A two-helix minibinder against a Mesotoga acyl dehydratase

The starting design was a 65-residue minibinder whose two helices lay across the strands and neighbouring loops of an acyl dehydratase from Mesotoga. All structures and binding effects described here were computed, and none was measured.

Target sequence: MKFEDFFVGQSFSTRRKITAEMVDSFANLTGDRNPVHTDEEFARKSRFGRRIAHGMLSVGIISAILGNEFPGPGSIYMKQEVRFLKPIFLEEEVLITIEILEIKVEKKRLSVRTTVEKNNGEMAVDGEALLLFEGE

Starting binder: SKEEIRKIREILLKERDNIYKIKEELGKEYYEAGGDPEKREEILRKIKKYAKQLAEVYKLLRKYQ

The predicted pose of the binder on its target:
Amino acid sequence: MKFEDFFVGQSFSTRRKITAEMVDSFANLTGDRNPVHTDEEFARKSRFGRRIAHGMLSVGIISAILGNEFPGPGSIYMKQEVRFLKPIFLEEEVLITIEILEIKVEKKRLSVRTTVEKNNGEMAVDGEALLLFEGE
Amino acid sequence: SKEEIRKIREILLKERDNIYKIKEELGKEYYEAGGDPEKREEILRKIKKYAKQLAEVYKLLRKYQ
């Protein structure tokens, strides 16, 4: 994808399942073993009632989509703002959407909205990324 | 009723998915129309139309909670 082929309002959506294995791997990799993510009995007693995914795991998945799929290779993360609005439960399928909000041609920068929606339509994550696009 | 709301939401979520699919196909057409600015502008008008429809779908989803 060449930089000049991007346009404001262009979007990409993909579905991902947030698995227990992903959550356990993220906890091991990062050291984030908060028991709401890692301990079934603790999570059952929590306000959530079940184990929940790390909010930052969702941002990691968004990062992978930005770099691998849309805008794709050549995308360099400069900034990510994010709000965590609803929990994502383990084994839940989510819709992840990337939408171009603004294009700064002189600096080859893209501002994109990054969202994660639960299958019931609830917005779990809503954020905005600033990218430098050095496509090749 | 709660059942009626659930059915309305199911229809809206299917429409959301359909609109995203249409917008992505139009994005491919935009890419393929490189070198044809009149065709690219027509495609952008269609994308803006579907973006407005998508915004209305989200507005209705918030209404039918």

On the binder's first helix, Arg9 and Leu13 met the target's loop at Asn120, Arg16 and Asp17 formed salt bridges with target Glu117 and Arg15, and Tyr20 rested on target Leu95 and Thr97. Binder Tyr30 joined Leu44 and Ile47 of the second helix around the target's Phe7, while binder Arg40 paired with target Asp5. Each round altered the current lead, the best design up to that point.

Round 1 changed tyrosine 58 to lysine and gave a poorer predicted binder. The tyrosine had lain against target Glu117 and hydrogen-bonded to it. Lysine made a salt bridge instead, and binder Tyr20 gained a hydrogen bond to the same glutamate, but these apparently did not make up for the ring.

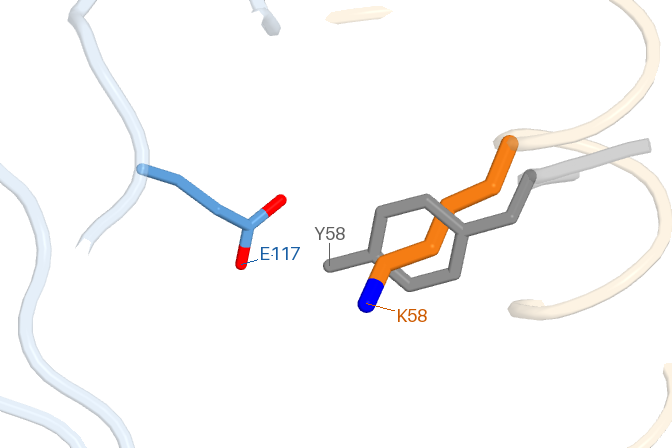
Tyrosine 58 to lysine beside target Glu117, with the old side chain gray, the new one orange and the target blue. Dashes in these pictures mark polar contacts in a single prediction; a bond that most other predictions lack is treated as absent in the text.

In round 2, leucine 13 to phenylalanine and arginine 40 to glutamate were predicted to destabilize the complex severely. The variant could not be placed reliably. Glutamate would face target Asp5 with a like charge, and phenylalanine might crowd target Asn120, so either could have been responsible.

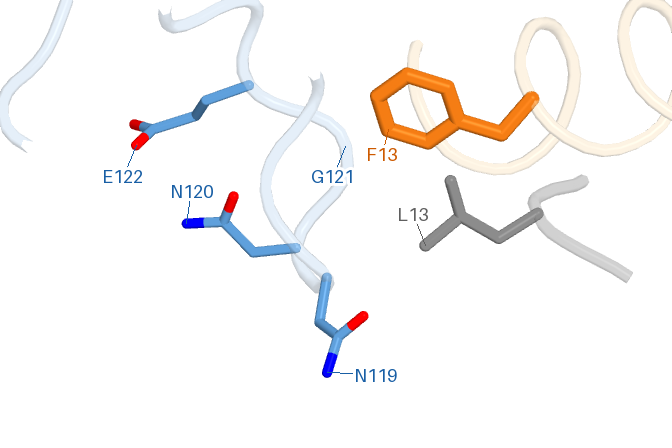
Leucine 13 to phenylalanine, with target residues Asn119 through Glu122.

Tyrosine 20 to glutamine, in round 3, made a poorer predicted binder. Where the ring had covered target Leu95 and Thr97, glutamine only grazed target Ser13 and Thr97. This patch of strand seemed to prefer a broad, largely nonpolar partner.

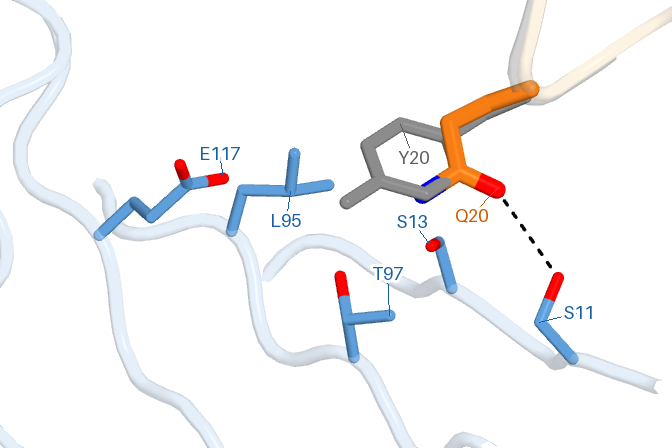
Tyrosine 20 to glutamine, with target Ser13, Leu95 and Thr97.

Round 4 tried tyrosine 58 to arginine, which was predicted to destabilize the complex. Arginine formed a salt bridge with target Glu117 and leaned on target Met123, and binder Tyr20 again gained its hydrogen bond. However, the new positive charge sat near the target's Arg113, which may have added repulsion to the cost of losing the ring.

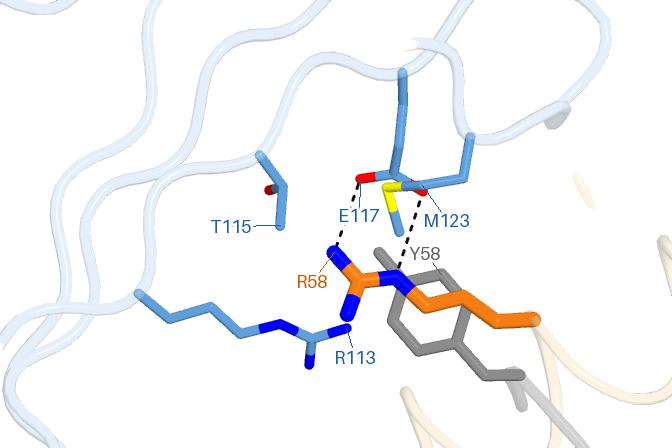
Tyrosine 58 to arginine among target Arg113, Glu117 and Met123.

Round 5 combined lysine 23 to tyrosine with isoleucine 47 to aspartate, yielding a far poorer predicted binder. No dependable pose emerged. The lysine had only brushed target Gly9 and Ser11, while the isoleucine had lain against target Phe7, where a charged group would plausibly be costly to bury.

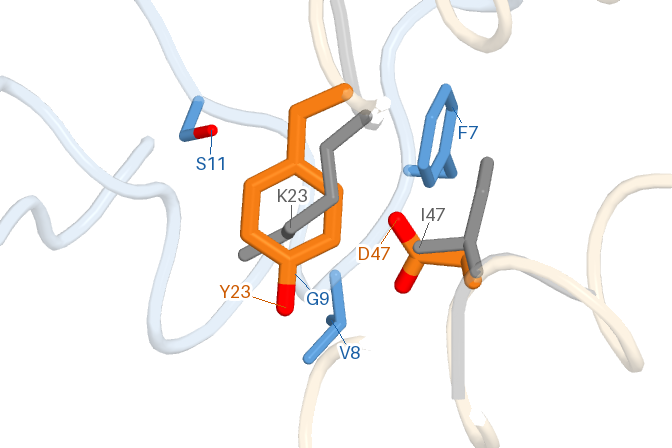
Lysine 23 to tyrosine and isoleucine 47 to aspartate, overlaid on the earlier pose near target Phe7, Gly9 and Ser11.

Lysine 23 to leucine, the sole change in round 6, was predicted to destabilize the complex greatly. The binder's placement became uncertain, and the lysine's faint contact with target Gly9 and Ser11 did not explain so large an effect.

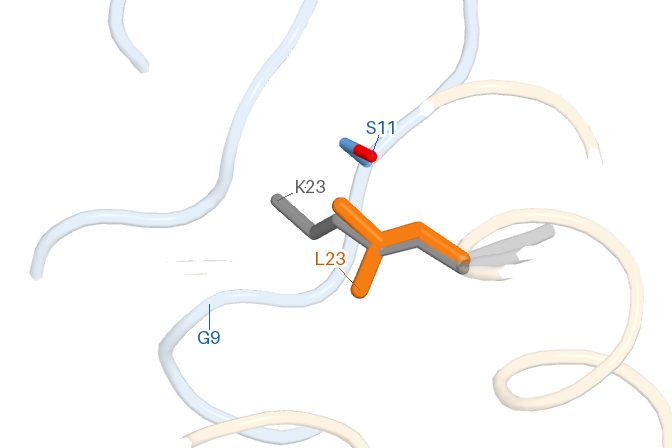
Lysine 23 to leucine, overlaid on the earlier pose beside target Gly9 and Ser11.

Round 7 changed arginine 16 to glutamine and tyrosine 20 to glutamate, and the result was a much poorer predicted binder. Its pose was unreliable, but the changes removed the charge that had paired with target Glu117 and put an acid near that glutamate in place of a ring. Both could have hurt.

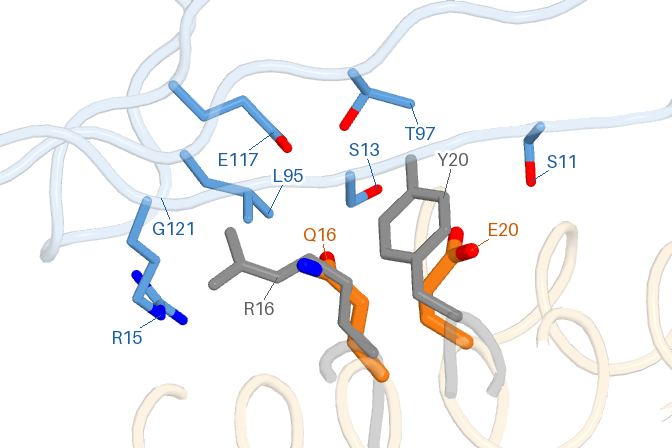
Arginine 16 to glutamine and tyrosine 20 to glutamate, overlaid on the earlier pose with target Leu95, Thr97 and Glu117.

In round 8, tyrosine 20 to tryptophan with glutamate 24 to arginine produced a poorer predicted binder. The original pair had rested on target Leu95, Thr97 and Phe12. The larger replacements may have fitted badly, though there was no trustworthy pose to show it.

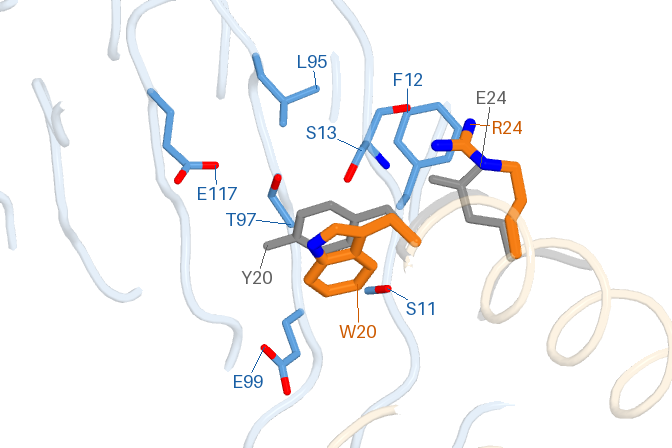
Tyrosine 20 to tryptophan and glutamate 24 to arginine, overlaid on the earlier pose with target Phe12, Leu95 and Thr97.

Round 9 took glutamate 24 to arginine alone, and this was predicted to destabilize the complex sharply. The binder had no settled position, suggesting that a long, positive side chain was ill suited beside target Phe12. The contacts did not reveal why the loss had been milder with tryptophan at binder position 20.

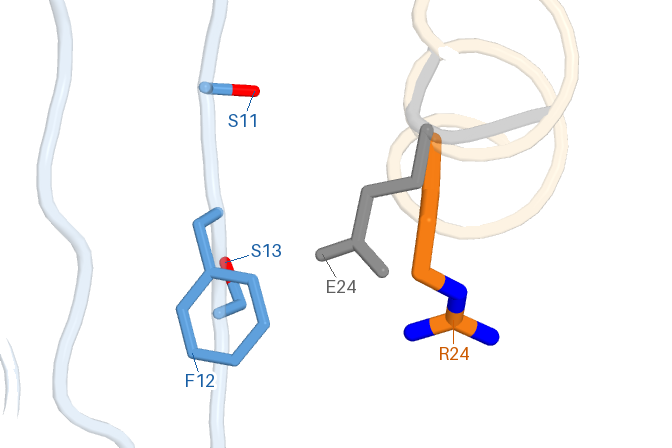
Glutamate 24 to arginine, overlaid on the earlier pose beside target Ser11, Phe12 and Ser13.

Round 10 paired glutamate 24 to asparagine with tyrosine 58 to lysine, leaving predicted binding about the same. Asparagine kept the contact with target Phe12 and also reached target Ser13, hydrogen-bonding to its backbone. Lysine paired with target Glu117 as before. Since the lysine alone had been a setback, the asparagine probably offset it. The starting design remained the current lead.

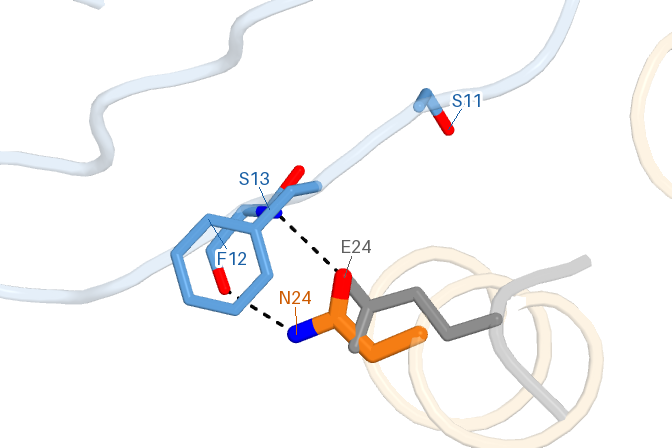
Glutamate 24 to asparagine, with target Ser11, Phe12 and Ser13.

With tyrosine 20 to asparagine, round 11 gave a far poorer predicted binder. It could not be positioned with confidence. Asparagine is shorter even than the glutamine tried earlier, and presumably covered still less of target Leu95 and Thr97.

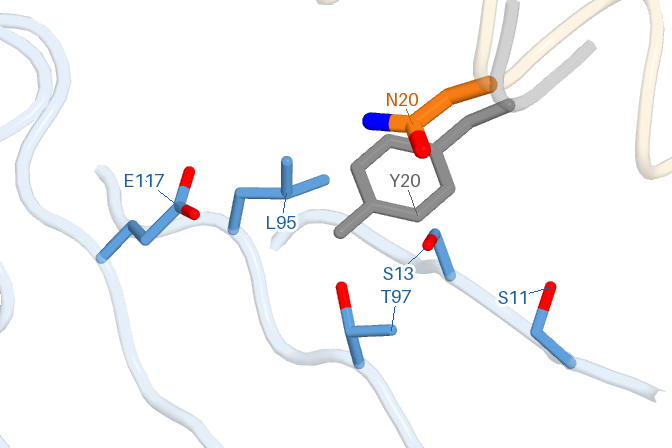
Tyrosine 20 to asparagine near target Leu95, Thr97 and Glu117.

Arginine 16 to glycine and glutamate 24 to aspartate, together in round 12, were predicted to destabilize the complex heavily. The pose was doubtful, so the shorter acid's fit against target Phe12 could not be judged. Glycine gives up the salt bridge to target Glu117 and tends to loosen helices, but its share of the loss was not isolated.

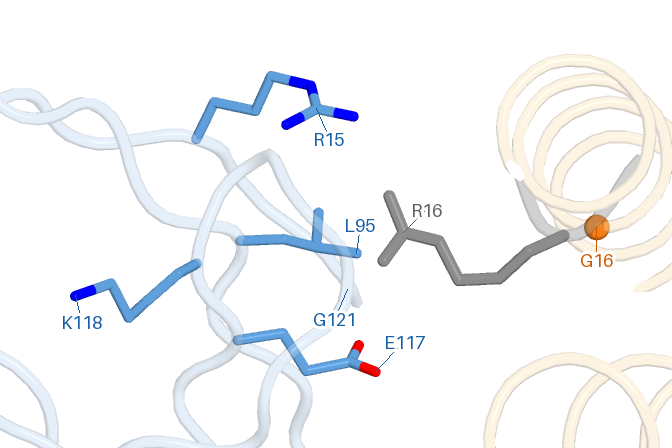
Arginine 16 to glycine, overlaid on the earlier pose with target Arg15, Leu95 and Glu117.

Round 13 changed both tyrosine 20 and glutamate 24 to arginine, making a poorer predicted binder. The ring over target Leu95 and Thr97 was gone, and no reliable arrangement was found. As in round 8, the pair fared less badly than binder Arg24 alone, for no evident reason.

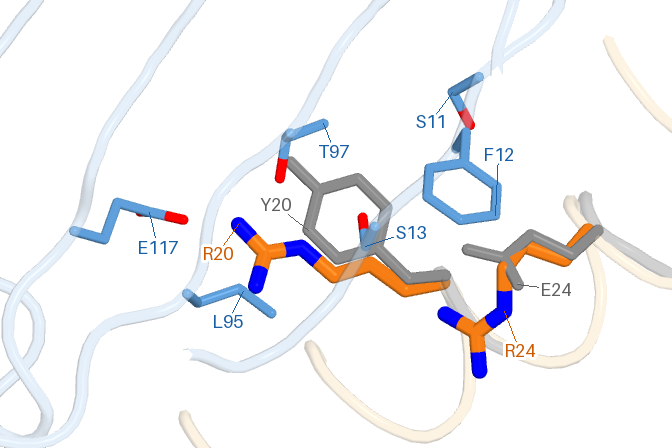
Tyrosine 20 and glutamate 24 each to arginine, overlaid on the earlier pose with target Phe12, Leu95 and Thr97.

In round 14, tyrosine 30 to isoleucine plus tyrosine 58 to lysine gave a much poorer predicted binder. Its placement was unresolved. The lysine alone had cost less, which suggested that the binder's Tyr30 ring mattered against target Phe7 and that a branched aliphatic side chain was a weak substitute.

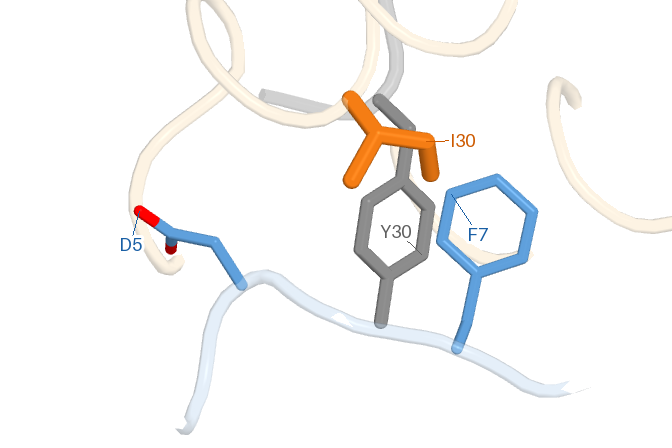
Tyrosine 30 to isoleucine beside target Asp5 and Phe7.

Round 15 introduced lysine 23 to arginine and isoleucine 47 to asparagine, which were predicted to stabilize the complex. Where lysine had made only glancing contact, arginine hydrogen-bonded to the backbone of target Gly9 and formed a salt bridge with target Glu99. Asparagine stayed against target Phe7 and also bonded to the Gly9 backbone, while binder Tyr30 gained contact with target Asp5. Both new side chains seemed to satisfy exposed polar groups, though neither could be credited alone. This design became the current lead.

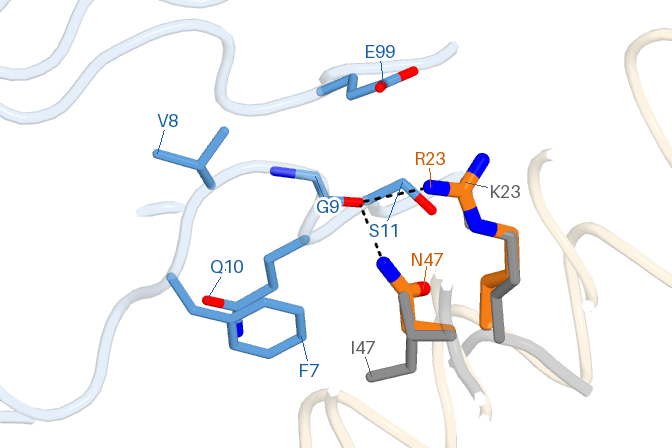
Isoleucine 47 to asparagine and lysine 23 to arginine, with target Phe7, Gly9, Ser11 and Glu99.

Round 16 changed tyrosine 31 to alanine and tyrosine 58 to lysine, producing a better predicted binder. Alanine still touched target Met1 and Asp5, so the ring appeared dispensable there. Lysine replaced the tyrosine's contacts with target Glu117 by a salt bridge, just as in round 1. The different outcome could have reflected the alanine or the altered background, and the contacts did not settle which. Both changes were carried forward.

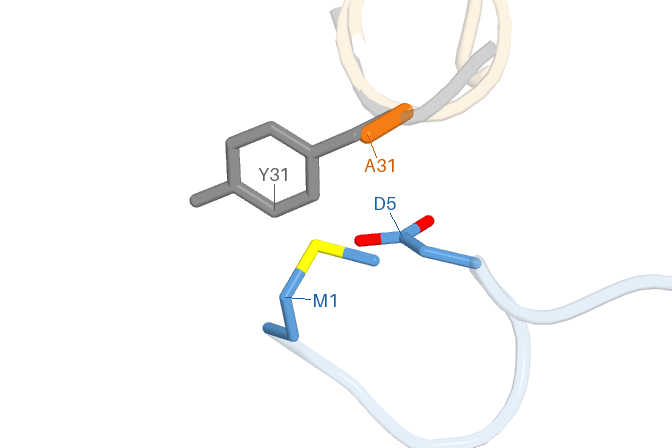
Tyrosine 31 to alanine beside target Met1 and Asp5.

In round 17, arginine 16 to tyrosine and leucine 44 to glutamate were predicted to destabilize the complex. Tyrosine lay on target Leu95 but offered target Glu117 a hydrogen bond in place of a salt bridge, and binder Tyr20 lost its own bond to that glutamate. Binder Leu13 left target Asn120, and binder Arg9 shifted its backbone bond from there to target Asn119. The new glutamate still touched target Phe7, probably an unwelcome charge against that ring. Neither change was kept.

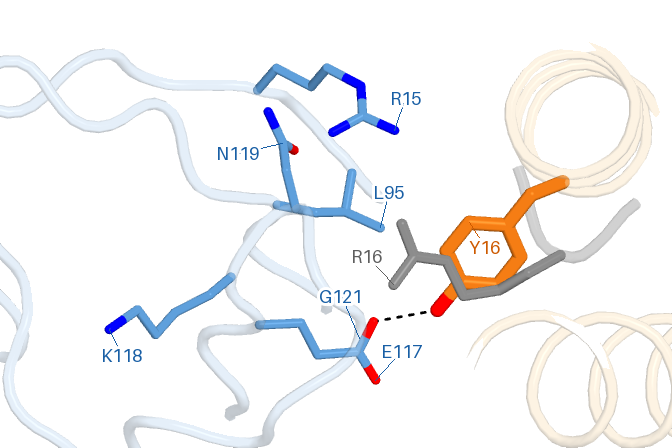
Arginine 16 to tyrosine, with target Arg15, Leu95, Glu117 and Asn119.

Glutamate 24 to aspartate, alone in round 18, made a better predicted binder. Aspartate held on to target Phe12 and added contact with target Ser13, including a backbone hydrogen bond, as asparagine had in round 10. A shorter side chain apparently placed its oxygen at a better distance from the strand. This cast suspicion on the glycine in round 12, although the background differed. The aspartate joined the current lead.

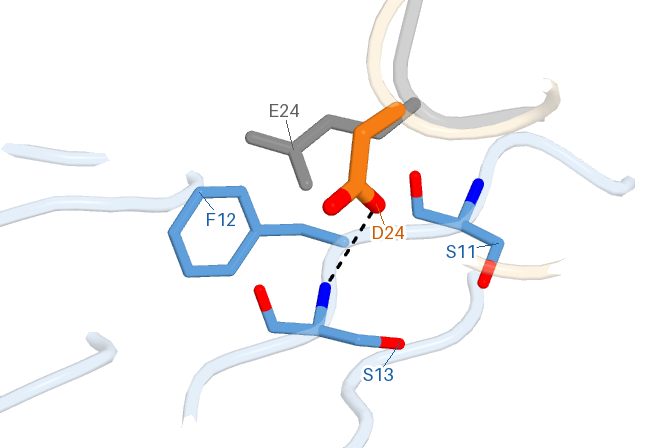
Glutamate 24 to aspartate beside target Ser11, Phe12 and Ser13.

Round 19 tried leucine 13 to alanine with aspartate 17 to asparagine and gave a poorer predicted binder. Alanine had no lasting contact with the target, and asparagine reduced the salt bridge with target Arg15 to a hydrogen bond. Binder Arg16 gained a bond to the backbone of target Asn119, but binder Tyr20 and Arg23 lost their respective holds on target Thr97 and Glu99, suggesting that the helix had shifted. The current lead stood.

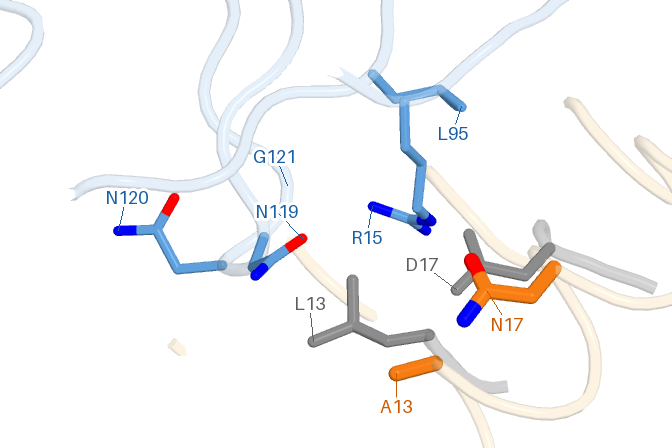
Aspartate 17 to asparagine and leucine 13 to alanine, with target Arg15, Leu95 and Asn120.

The best design overall came from round 18 and was a far better predicted binder than the start, with a confidently modelled interface. It carried lysine 23 to arginine, glutamate 24 to aspartate, tyrosine 31 to alanine, isoleucine 47 to asparagine and tyrosine 58 to lysine.

Final binder: SKEEIRKIREILLKERDNIYKIRDELGKEYAEAGGDPEKREEILRKNKKYAKQLAEVKKLLRKYQ

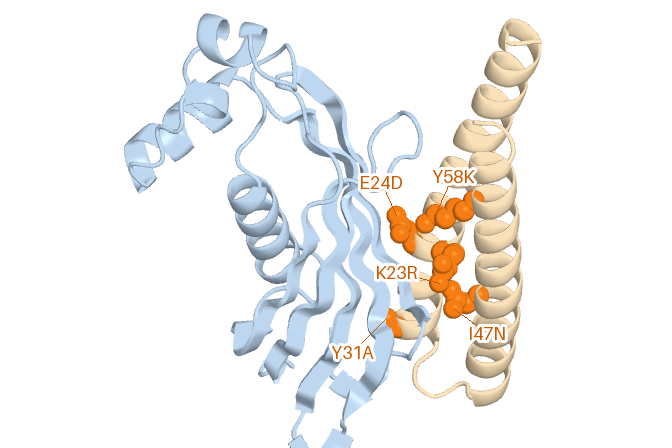
The final complex, with the target pale blue, the binder pale orange and side chains that differ from the start as orange spheres.

Against this target, the predictions favored a binder that covered the nonpolar patches and hydrogen-bonded to the exposed strand backbone. The cover came from binder Tyr20 on target Leu95 and Thr97, and from binder Tyr30 and Leu44 on target Phe7. The backbone bonds called for a short polar side chain at binder position 24, facing target Ser13, and for the pairing of binder Arg23 and Asn47 at target Gly9.

Around these, the predictions favored complementary charges: binder Arg16 and Lys58 at target Glu117, binder Asp17 at target Arg15, binder Arg23 at target Glu99 and binder Arg40 at target Asp5. Lys58 was favored only in combination, arriving alongside a small alanine at position 31. Binder Arg9 and Leu13 held the target's Asn120 loop. The changes to avoid were replacing the binder's Tyr20, or placing leucine at 23 or arginine at 24 or 58. On the weaker evidence of paired changes, the predictions also disfavored acids at binder positions 40, 44 and 47, and giving up its Leu13, Arg16, Asp17 or Tyr30.